A Minibinder for the RNA Polymerase Subunit Rpo8

The starting design is a 93-residue minibinder that lays a four-stranded sheet against the strands and loops of its target, the DNA-directed RNA polymerase subunit Rpo8 from Thermoprotei. All structures and binding outcomes here are computed, not measured.

Target sequence: MSALDQSMGSPVGSEKTLYSRTSGYLEVRGKVTEVAKSLIPNVTIYSIDCGDIKIKFDVQSKLVRLNSGDEVVVTISKNMPNYERGVDFVAWGYVISLKQGESLFKMVISLWGYIVIVEATKQEFLYGFNFMDKVYFKISSKPNTSAGT

Starting design: GIKVIVMPGLFLSEDFAKEVAERLKEKVKKVESKEELKKVVKEVVKEVLKKFKIDKKIPIRFVVAIKSDKFNLAFSFIQPAGKLEPERVFDAN

This is the structural model for those sequences.
């Protein structure tokens, strides 16, 4: 019996990579594509590619430690999401920009001076978020990345 | 009405944020253009940084968001050692 095959198995990504199902809630799976140092000391800038959604944010380096290639789940919600202490990063702030172009929809969130930029190819991903809404930003990562890379 | 949210980052207090917000709520009432708003926000920030004796060498980052009948704008401020710039402007609409 190979418990590891079943536990390492398949199905998680398809449901979590997709979309906002309700107004003011977005959950998406993505991959870290860039890790860079900020001009602000002890701040790291991350870029996450989630397909139709791209996320760029900065954060204190000691609060989030991700490497390029890491898989993550990003949650942005007007309500406090479930989270695991010591594992997930969760912060809250306000929506400070919402812009609609022809093929690109952009939301910017401030987490008390730190910035999250969300770019989406479809308006539905940003449905229910408005200027000056209070929102939570959560990042969950898979534990096996800390062991192997 | 006018809603002002100031989100202080590194090295800035909640009292700093409240002072900026209170001053802006009054001064924004008289502002007619985005260019004038930018100048007023910049002036208020400089005055409050001076009042709180913030060391010009300390890197700081914070956000000011303003919602009114005329404006939906946010400003992100970064102060590298000795400078308040670069200033960034975010349009909400």
């Amino acid at each position: 019996m190979s418990a590891l095959d079943q536990s390492m198995g398949s199905p998680v990504g398809s449901e979590k990579t997709l979309y906002s199902r309700t107004s003011g809630y977005l959950e998406v799976r993505g991959k870290v594509t860039e890790v860079a140092k900020s001009l602000i000391p002890n701040v790291t800038i991350y870029s996450i590619d989630c397909g139709d959604i791209k996320i760029k944010f900065d954060v204190q380096s000691k609060l989030v430690r991700l490497n390029s290639g890491d898989e993550v789940v990003v949650t942005i919600s007007k309500n406090m999401p479930n989270y695991e202490r010591g594992v997930d990063f969760v912060a809250w702030g306000y929506v400070i920009s919402l812009k609609q172009g022809e093929s690109l929809f952009k939301m910017v969130i401030s987490l008390w001076g730190y910035i999250v930029i969300v770019e989406a190819t479809k308006q539905e991903f940003l449905y229910g978020f408005n200027f000056m809404d209070k929102v939570y930003f959560k990042i969950s990562s898979k534990p096996n990345t800390s062991a192997g890379t | 009405g006018i809603k002002v949210i100031v989100m202080p980052g590194l090295f800035l207090s909640e009292d700093f944020a409240k002072e900026v917000a209170e001053r802006l709520k009054e001064k924004v009432k008289k502002v007619e253009s985005k260019e004038e708003l930018k100048k007023v926000v910049k002036e208020v920030v400089k005055e409050v940084l001076k009042k709180f004796k913030i060391d010009k060498k300390i890197p700081i980052r914070f956000v000011v968001a303003i919602k009114s009948d005329k404006f939906n704008l946010a400003f992100s401020f970064i102060q590298p050692a000795g400078k308040l710039e670069p200033e960034r402007v975010f349009d909400a609409n």

On the binder's first strand, Lys3, Ile5, Met7 and Pro8 cover a patch formed by target Met132, Tyr94, Ser110 and Trp112. Binder Val63, Ala74 and Phe90 gather around target Ile96, while binder Lys67, Asn72 and Ala92 meet target Phe131. Binder Arg61 forms a salt bridge with target Asp58. Each variant is built on, and compared with, the best design so far, called the reference. All edits are to the binder.

In the event of Lys3→Glu, Phe90→Gln and Ala92→Gly, predicted affinity decreases. On the fourth strand, Gln90 hydrogen-bonds to target Ser97 but gives up the ring's contacts with Ile96 and Val108. Gly92 trades target Phe131 for a backbone hydrogen bond to Leu98, and Glu3 only grazes target Met132. The polar gains apparently fail to repay the lost hydrophobic packing.

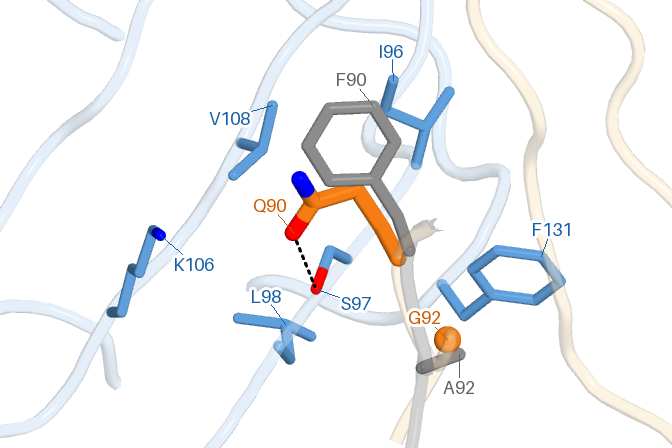
Phe90→Gln and Ala92→Gly near target Ile96, Ser97, Leu98 and Phe131, with old side chains gray, new ones orange and target residues blue. These views use one predicted model apiece and draw its polar contacts as dashes; the text counts only contacts that most of the models share.

For the variant with Leu10→Glu, Arg61→Gln, Asn72→Lys and Leu73→Met, modelled binding grows much stronger, and all four edits enter the reference. Loop residue 10, previously a marginal contact, now hydrogen-bonds to target Gln60 and Tyr114. On the second strand, Gln61 replaces the salt bridge to target Asp58 with a hydrogen bond, keeps its bond to the Gly113 backbone and lies against Tyr114. Positions 72 and 73 meet target Phe131 much as before. Better pairing along this polar edge is a plausible cause, though no edit is isolated.

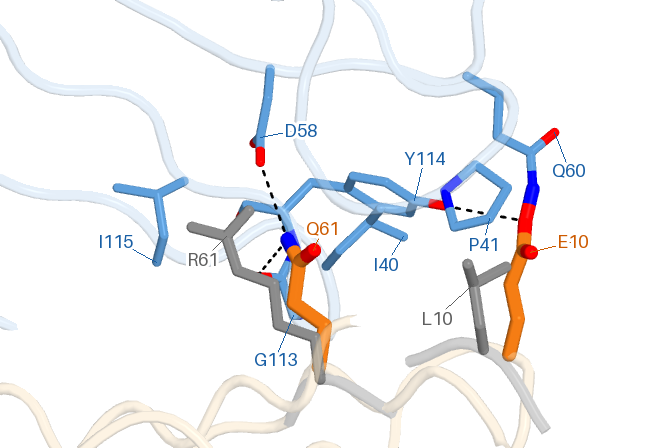
Arg61→Gln and Leu10→Glu near target Asp58, Gln60, Gly113 and Tyr114.

Under Pro59→Trp, Ala65→His, Ile66→Leu and Met73→Asp, the predicted interface becomes far weaker, with no reliable placement of the binder. Pro59 had rested on target Ile40 and Pro41, and the others lay at the fringe of target Phe131. Added bulk, or a charge near that ring, may be responsible.

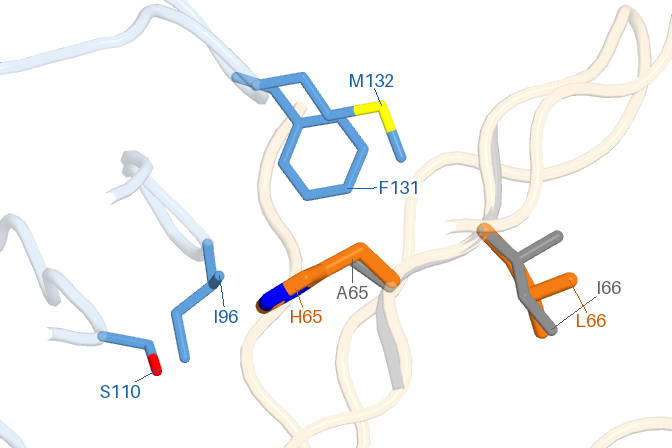
Ala65→His and Ile66→Leu near target Ile96, Phe131 and Met132, with the variant laid onto the reference pose.

With Ile66→Trp, Phe90→Ala, Asp91→Asn and Ala92→Leu, predicted affinity falls sharply, and the pose is again uncertain. Alanine cannot replace the ring that covered target Ile96, Ser97 and Val108, while the larger residues at 66 and 92 might crowd target Phe131.

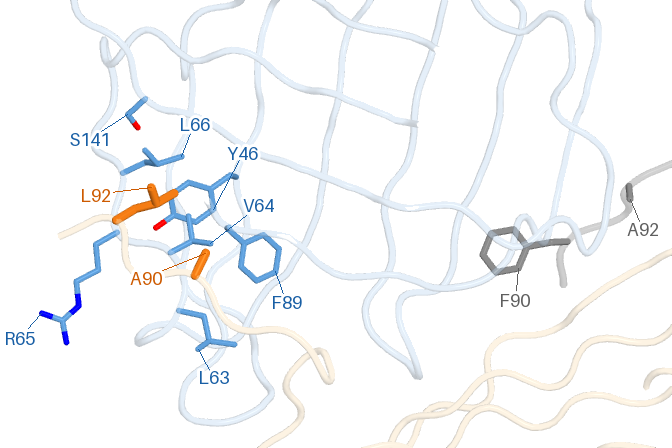
Ala92→Leu and Phe90→Ala, with the variant laid onto the reference pose and target Tyr46, Leu63, Val64 and Phe89 among the residues drawn.

For the Gln61→Met, Val63→Ile and Phe90→Trp variant, computed binding strength shrinks greatly. Met61 still lies on target Gly113 and Tyr114, but cannot make glutamine's hydrogen bonds to Asp58 and the Gly113 backbone. Ile63 and Trp90 keep their partners around target Ile96, so if they contribute, it is perhaps through a poorer fit.

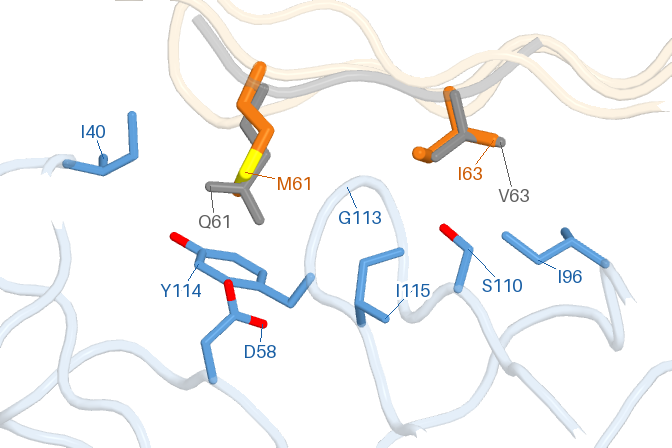
Gln61→Met and Val63→Ile near target Asp58, Ile96, Ser110 and Gly113.

Under Lys67→Ala, Ile78→Met and Asp91→Asn, the interface is expected to become much weaker. Ala67, on the second strand, still touches target Phe131 and Met132. Met78 adds target Leu39 to its contact with Ile40, and Asn91 makes a backbone hydrogen bond to target Ser97. These contacts do not explain the loss, although alanine offers less surface than lysine's long chain.

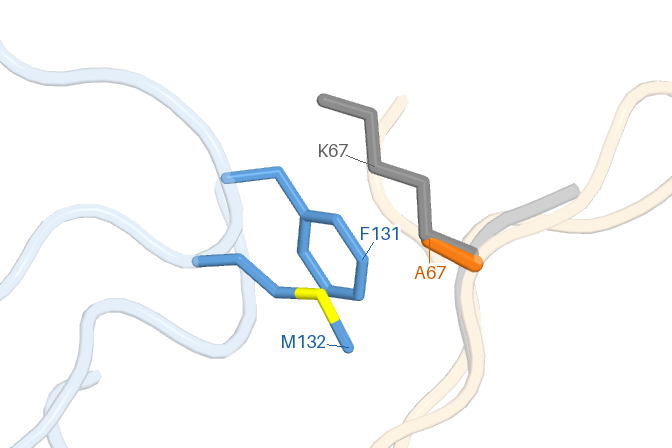
Lys67→Ala beside target Phe131 and Met132.

In the event of Lys46→Glu, Lys67→Arg and Pro80→Ile, predicted affinity increases, and this variant becomes the reference. Arg67 keeps a long side chain against target Phe131 and Met132. Loop residue Ile80 covers both Leu39 and Ile40 of the target, where proline reached only Leu39, and binder Ala92 gains contact with target Ser97. Glu46, in the second helix, has no lasting target contact. Wider nonpolar coverage may account for the gain.

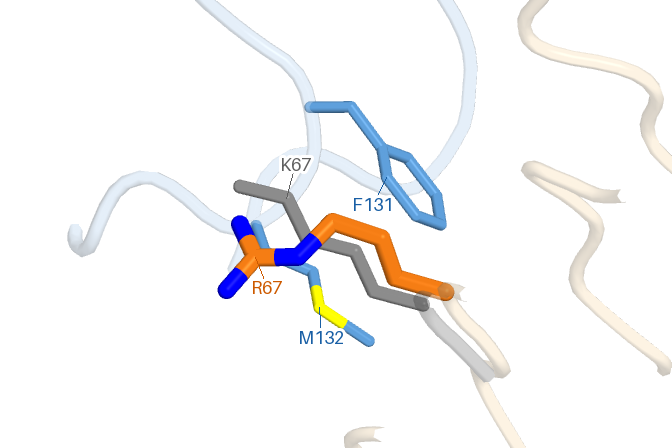
Lys67→Arg beside target Phe131 and Met132.

For the variant combining Val63→Thr, Lys72→Arg, Ala74→Lys and Ile78→Leu, predicted binding weakens greatly and no dependable pose emerges. Val63 and Ala74, on adjacent strands, both sat against target Ile96. A hydroxyl and a long charged chain probably suit that hydrophobic spot poorly, though the edits at 72 and 78 could also matter.

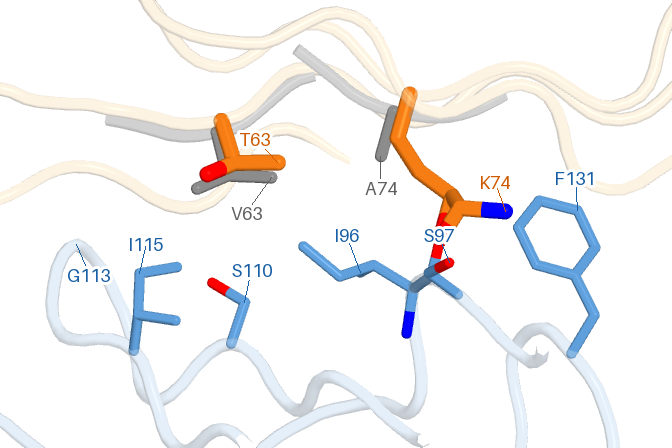
Val63→Thr and Ala74→Lys near target Ile96, Ser110 and Phe131.

Under Lys3→Ser, Val63→Leu, Ile80→Thr and Asp91→Glu, the modelled interface becomes far weaker. Leu63 keeps target Ile96 but loses Ser110 and Gly113, suggesting that shape matters here as well as hydrophobicity. Thr80 lets go of target Leu39, and the short Ser3 hardly reaches target Met132. Glu91 preserves the backbone bond to target Ser97.

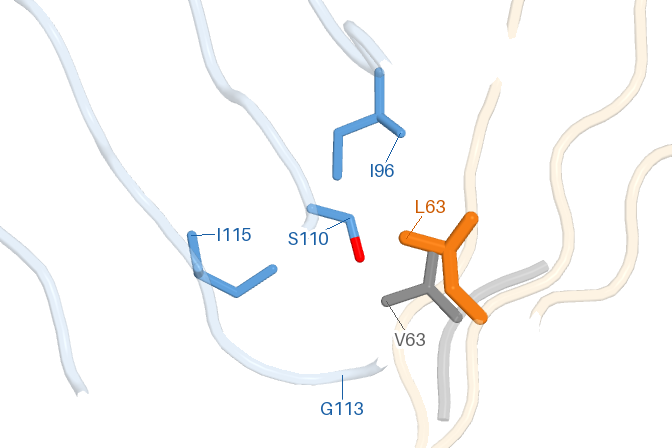
Val63→Leu near target Ile96, Ser110 and Gly113.

Given Gly9→Gln, Asp15→Glu and Phe90→Gln, affinity is predicted to drop steeply. Gln90 again exchanges target Ile96 and Val108 for a hydrogen bond to Ser97, and binder Ala92 loses its Ser97 contact. Gln9 only skims the target, and helical Glu15 stays clear. Binder Gln61 regains hydrogen bonds to target Asp58 and Gly113, absent in the current reference, but these evidently do not compensate.

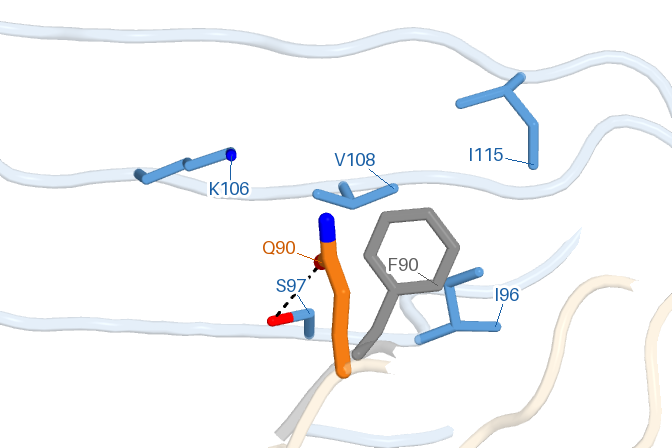
Phe90→Gln near target Ile96, Ser97 and Val108.

For the Lys3→Arg, Ile78→Thr, Phe90→Arg and Ala92→Val variant, computed binding strength shrinks markedly. Neither Arg90 nor Val92 stays in contact with the target, and the backbone bond from binder Asp91 to target Ser97 disappears. Arg3 and Thr78 keep their partners, so the likely cause is the release of the fourth strand's end.

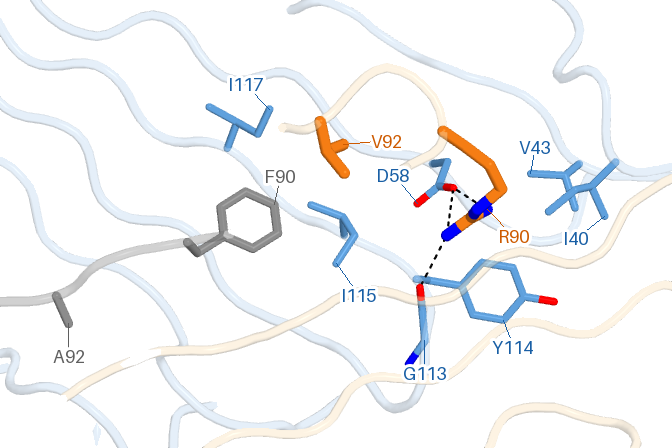
Phe90→Arg and Ala92→Val, with the old binder laid onto the new pose and target Ile40, Asp58, Tyr114 and Ile115 among the residues drawn.

Under Ile5→Val, Val63→Ile, Lys72→Phe and Ala74→Leu, the predicted interface becomes far weaker, and its geometry is doubtful. Val5 shortens a side chain that lay on target Tyr94 and Met132, and Phe72 replaces the lysine beside target Phe131. Enlarging both 63 and 74 may overfill the space around target Ile96.

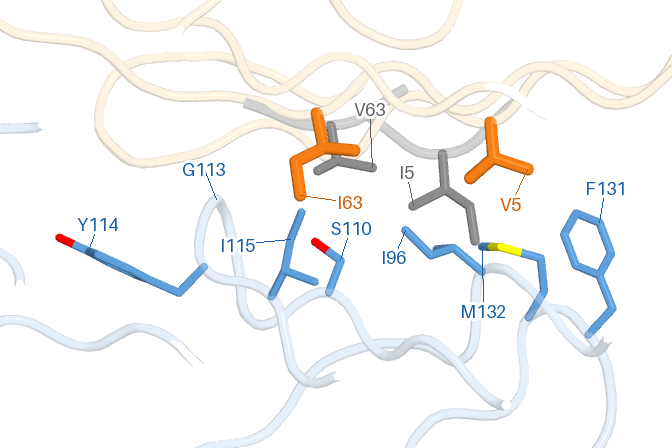
Val63→Ile and Ile5→Val near target Ile96, Ser110 and Met132.

In the event of Gly9→Gln, Phe90→Gln and Ala92→Gly, predicted affinity decreases greatly. Gln9 gains contact with target Tyr114, but Gly92 scarcely meets target Phe131, and Gln90 once more leaves target Ile96 and Val108 for Ser97. That recurring trade points to the lost ring, although it never occurs alone.

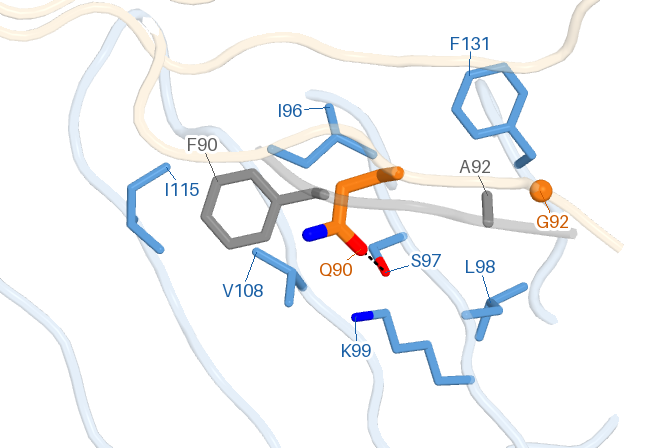
Phe90→Gln and Ala92→Gly near target Ile96, Ser97, Val108 and Phe131.

For the variant with Pro59→Met, Met73→Ile, Ser76→Pro and Arg88→Tyr, modelled binding is much weaker. Met59 and Tyr88 both reach target Ile40, but the binder shifts: its Phe90 leaves target Val108, and its Asp91 and Ala92 lose target Ser97. Proline lacks a backbone amide hydrogen, so at position 76 it may distort the third strand.

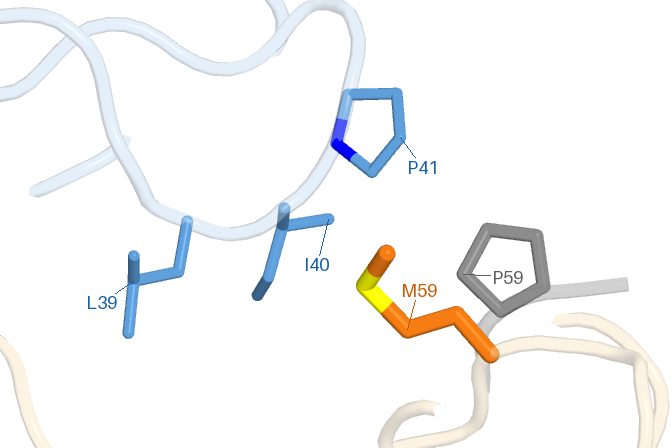
Pro59→Met beside target Leu39, Ile40 and Pro41.

Under Lys3→Glu, Gly9→Gln and Ile58→Leu, the interface is expected to weaken greatly. Glu3 still lies on target Met132, and binder Leu58 makes no lasting contact. Gln9 hydrogen-bonds to target Tyr114, and binder Gln61 and Arg67 also gain hydrogen bonds. However, binder Gln61 and Ile78 both lose target Ile40, and Gln61 comes off Tyr114. Lost packing may again outweigh polar gains, or the loop may need glycine's flexibility.

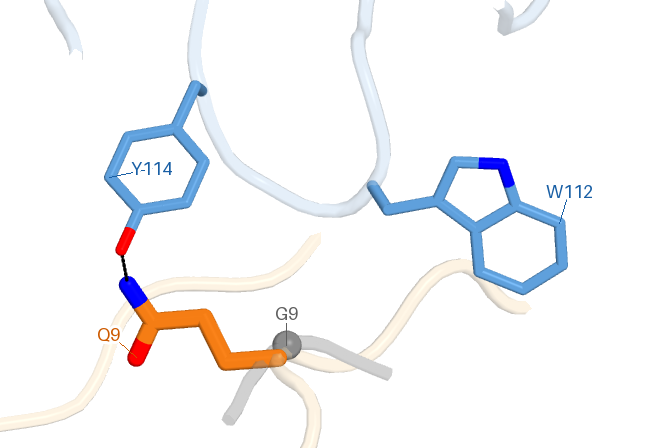
Gly9→Gln beside target Trp112 and Tyr114.

With Glu10→Asp, Phe62→Tyr and Asp91→Glu, predicted affinity decreases. Asp10 keeps the hydrogen bond to target Gln60 and adds one to Tyr114, Tyr62 remains peripheral, and Glu91 retains the backbone bond to target Ser97. Binder Ala92 loses its contact with that serine, but the contacts otherwise leave the decline unexplained.

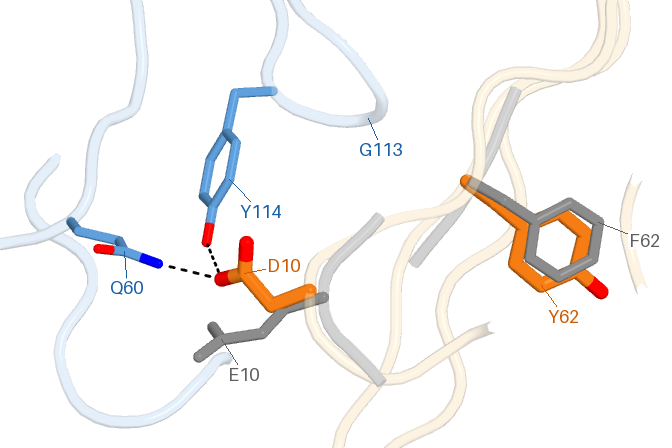
Glu10→Asp and Phe62→Tyr near target Gln60, Gly113 and Tyr114.

For the Pro59→Val, Ile66→Lys, Met73→Gln and Ala92→Lys variant, predicted binding strength shrinks drastically, and the binder cannot be placed with confidence. Pro59 had touched target Pro41. The other edits put charged or polar groups in place of nonpolar ones near target Phe131, which may disturb that patch or the binder's own fold.

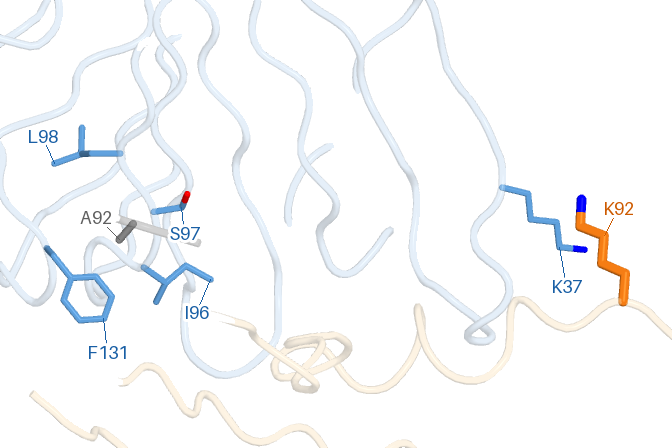
Ala92→Lys near target Ser97, Leu98 and Phe131, with the variant laid onto the reference pose.

The best design overall therefore carries Leu10→Glu, Lys46→Glu, Arg61→Gln, Lys67→Arg, Asn72→Lys, Leu73→Met and Pro80→Ile. It is predicted to bind far better than the starting design, with a confidently modelled interface.

Final design: GIKVIVMPGEFLSEDFAKEVAERLKEKVKKVESKEELKKVVKEVVEEVLKKFKIDKKIPIQFVVAIRSDKFKMAFSFIQIAGKLEPERVFDAN

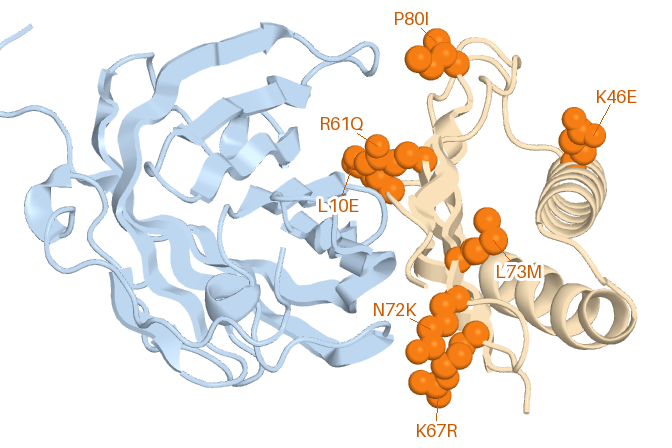
The final complex, with the target pale blue, the binder pale orange and side chains that differ from the start as orange spheres.

Because the edits come in groups, the preferences of single positions remain inferences. The predictions favor a closely fitted nonpolar center on target Ile96, with binder valine at 63, alanine at 74 and phenylalanine at 90, the last also covering target Val108. Beside it, they favor a small Ala92 and a backbone hydrogen bond from position 91 to target Ser97. Target Phe131 and Met132 suit long side chains such as binder Arg67, Lys72 and Lys3, while binder Ile5, Met7 and Pro8, unchanged from the start, cover target Tyr94 and Trp112. On the other flank, the predictions favor binder Pro59, Ile78 and Ile80 against the target's Leu39–Pro41 loop, with Glu10 and Gln61 along the polar edge formed by target Asp58, Gln60 and Tyr114. They argue against added bulk or polarity around target Ile96, proline within the binder's third strand, and hydrogen bonds gained at the cost of hydrophobic packing.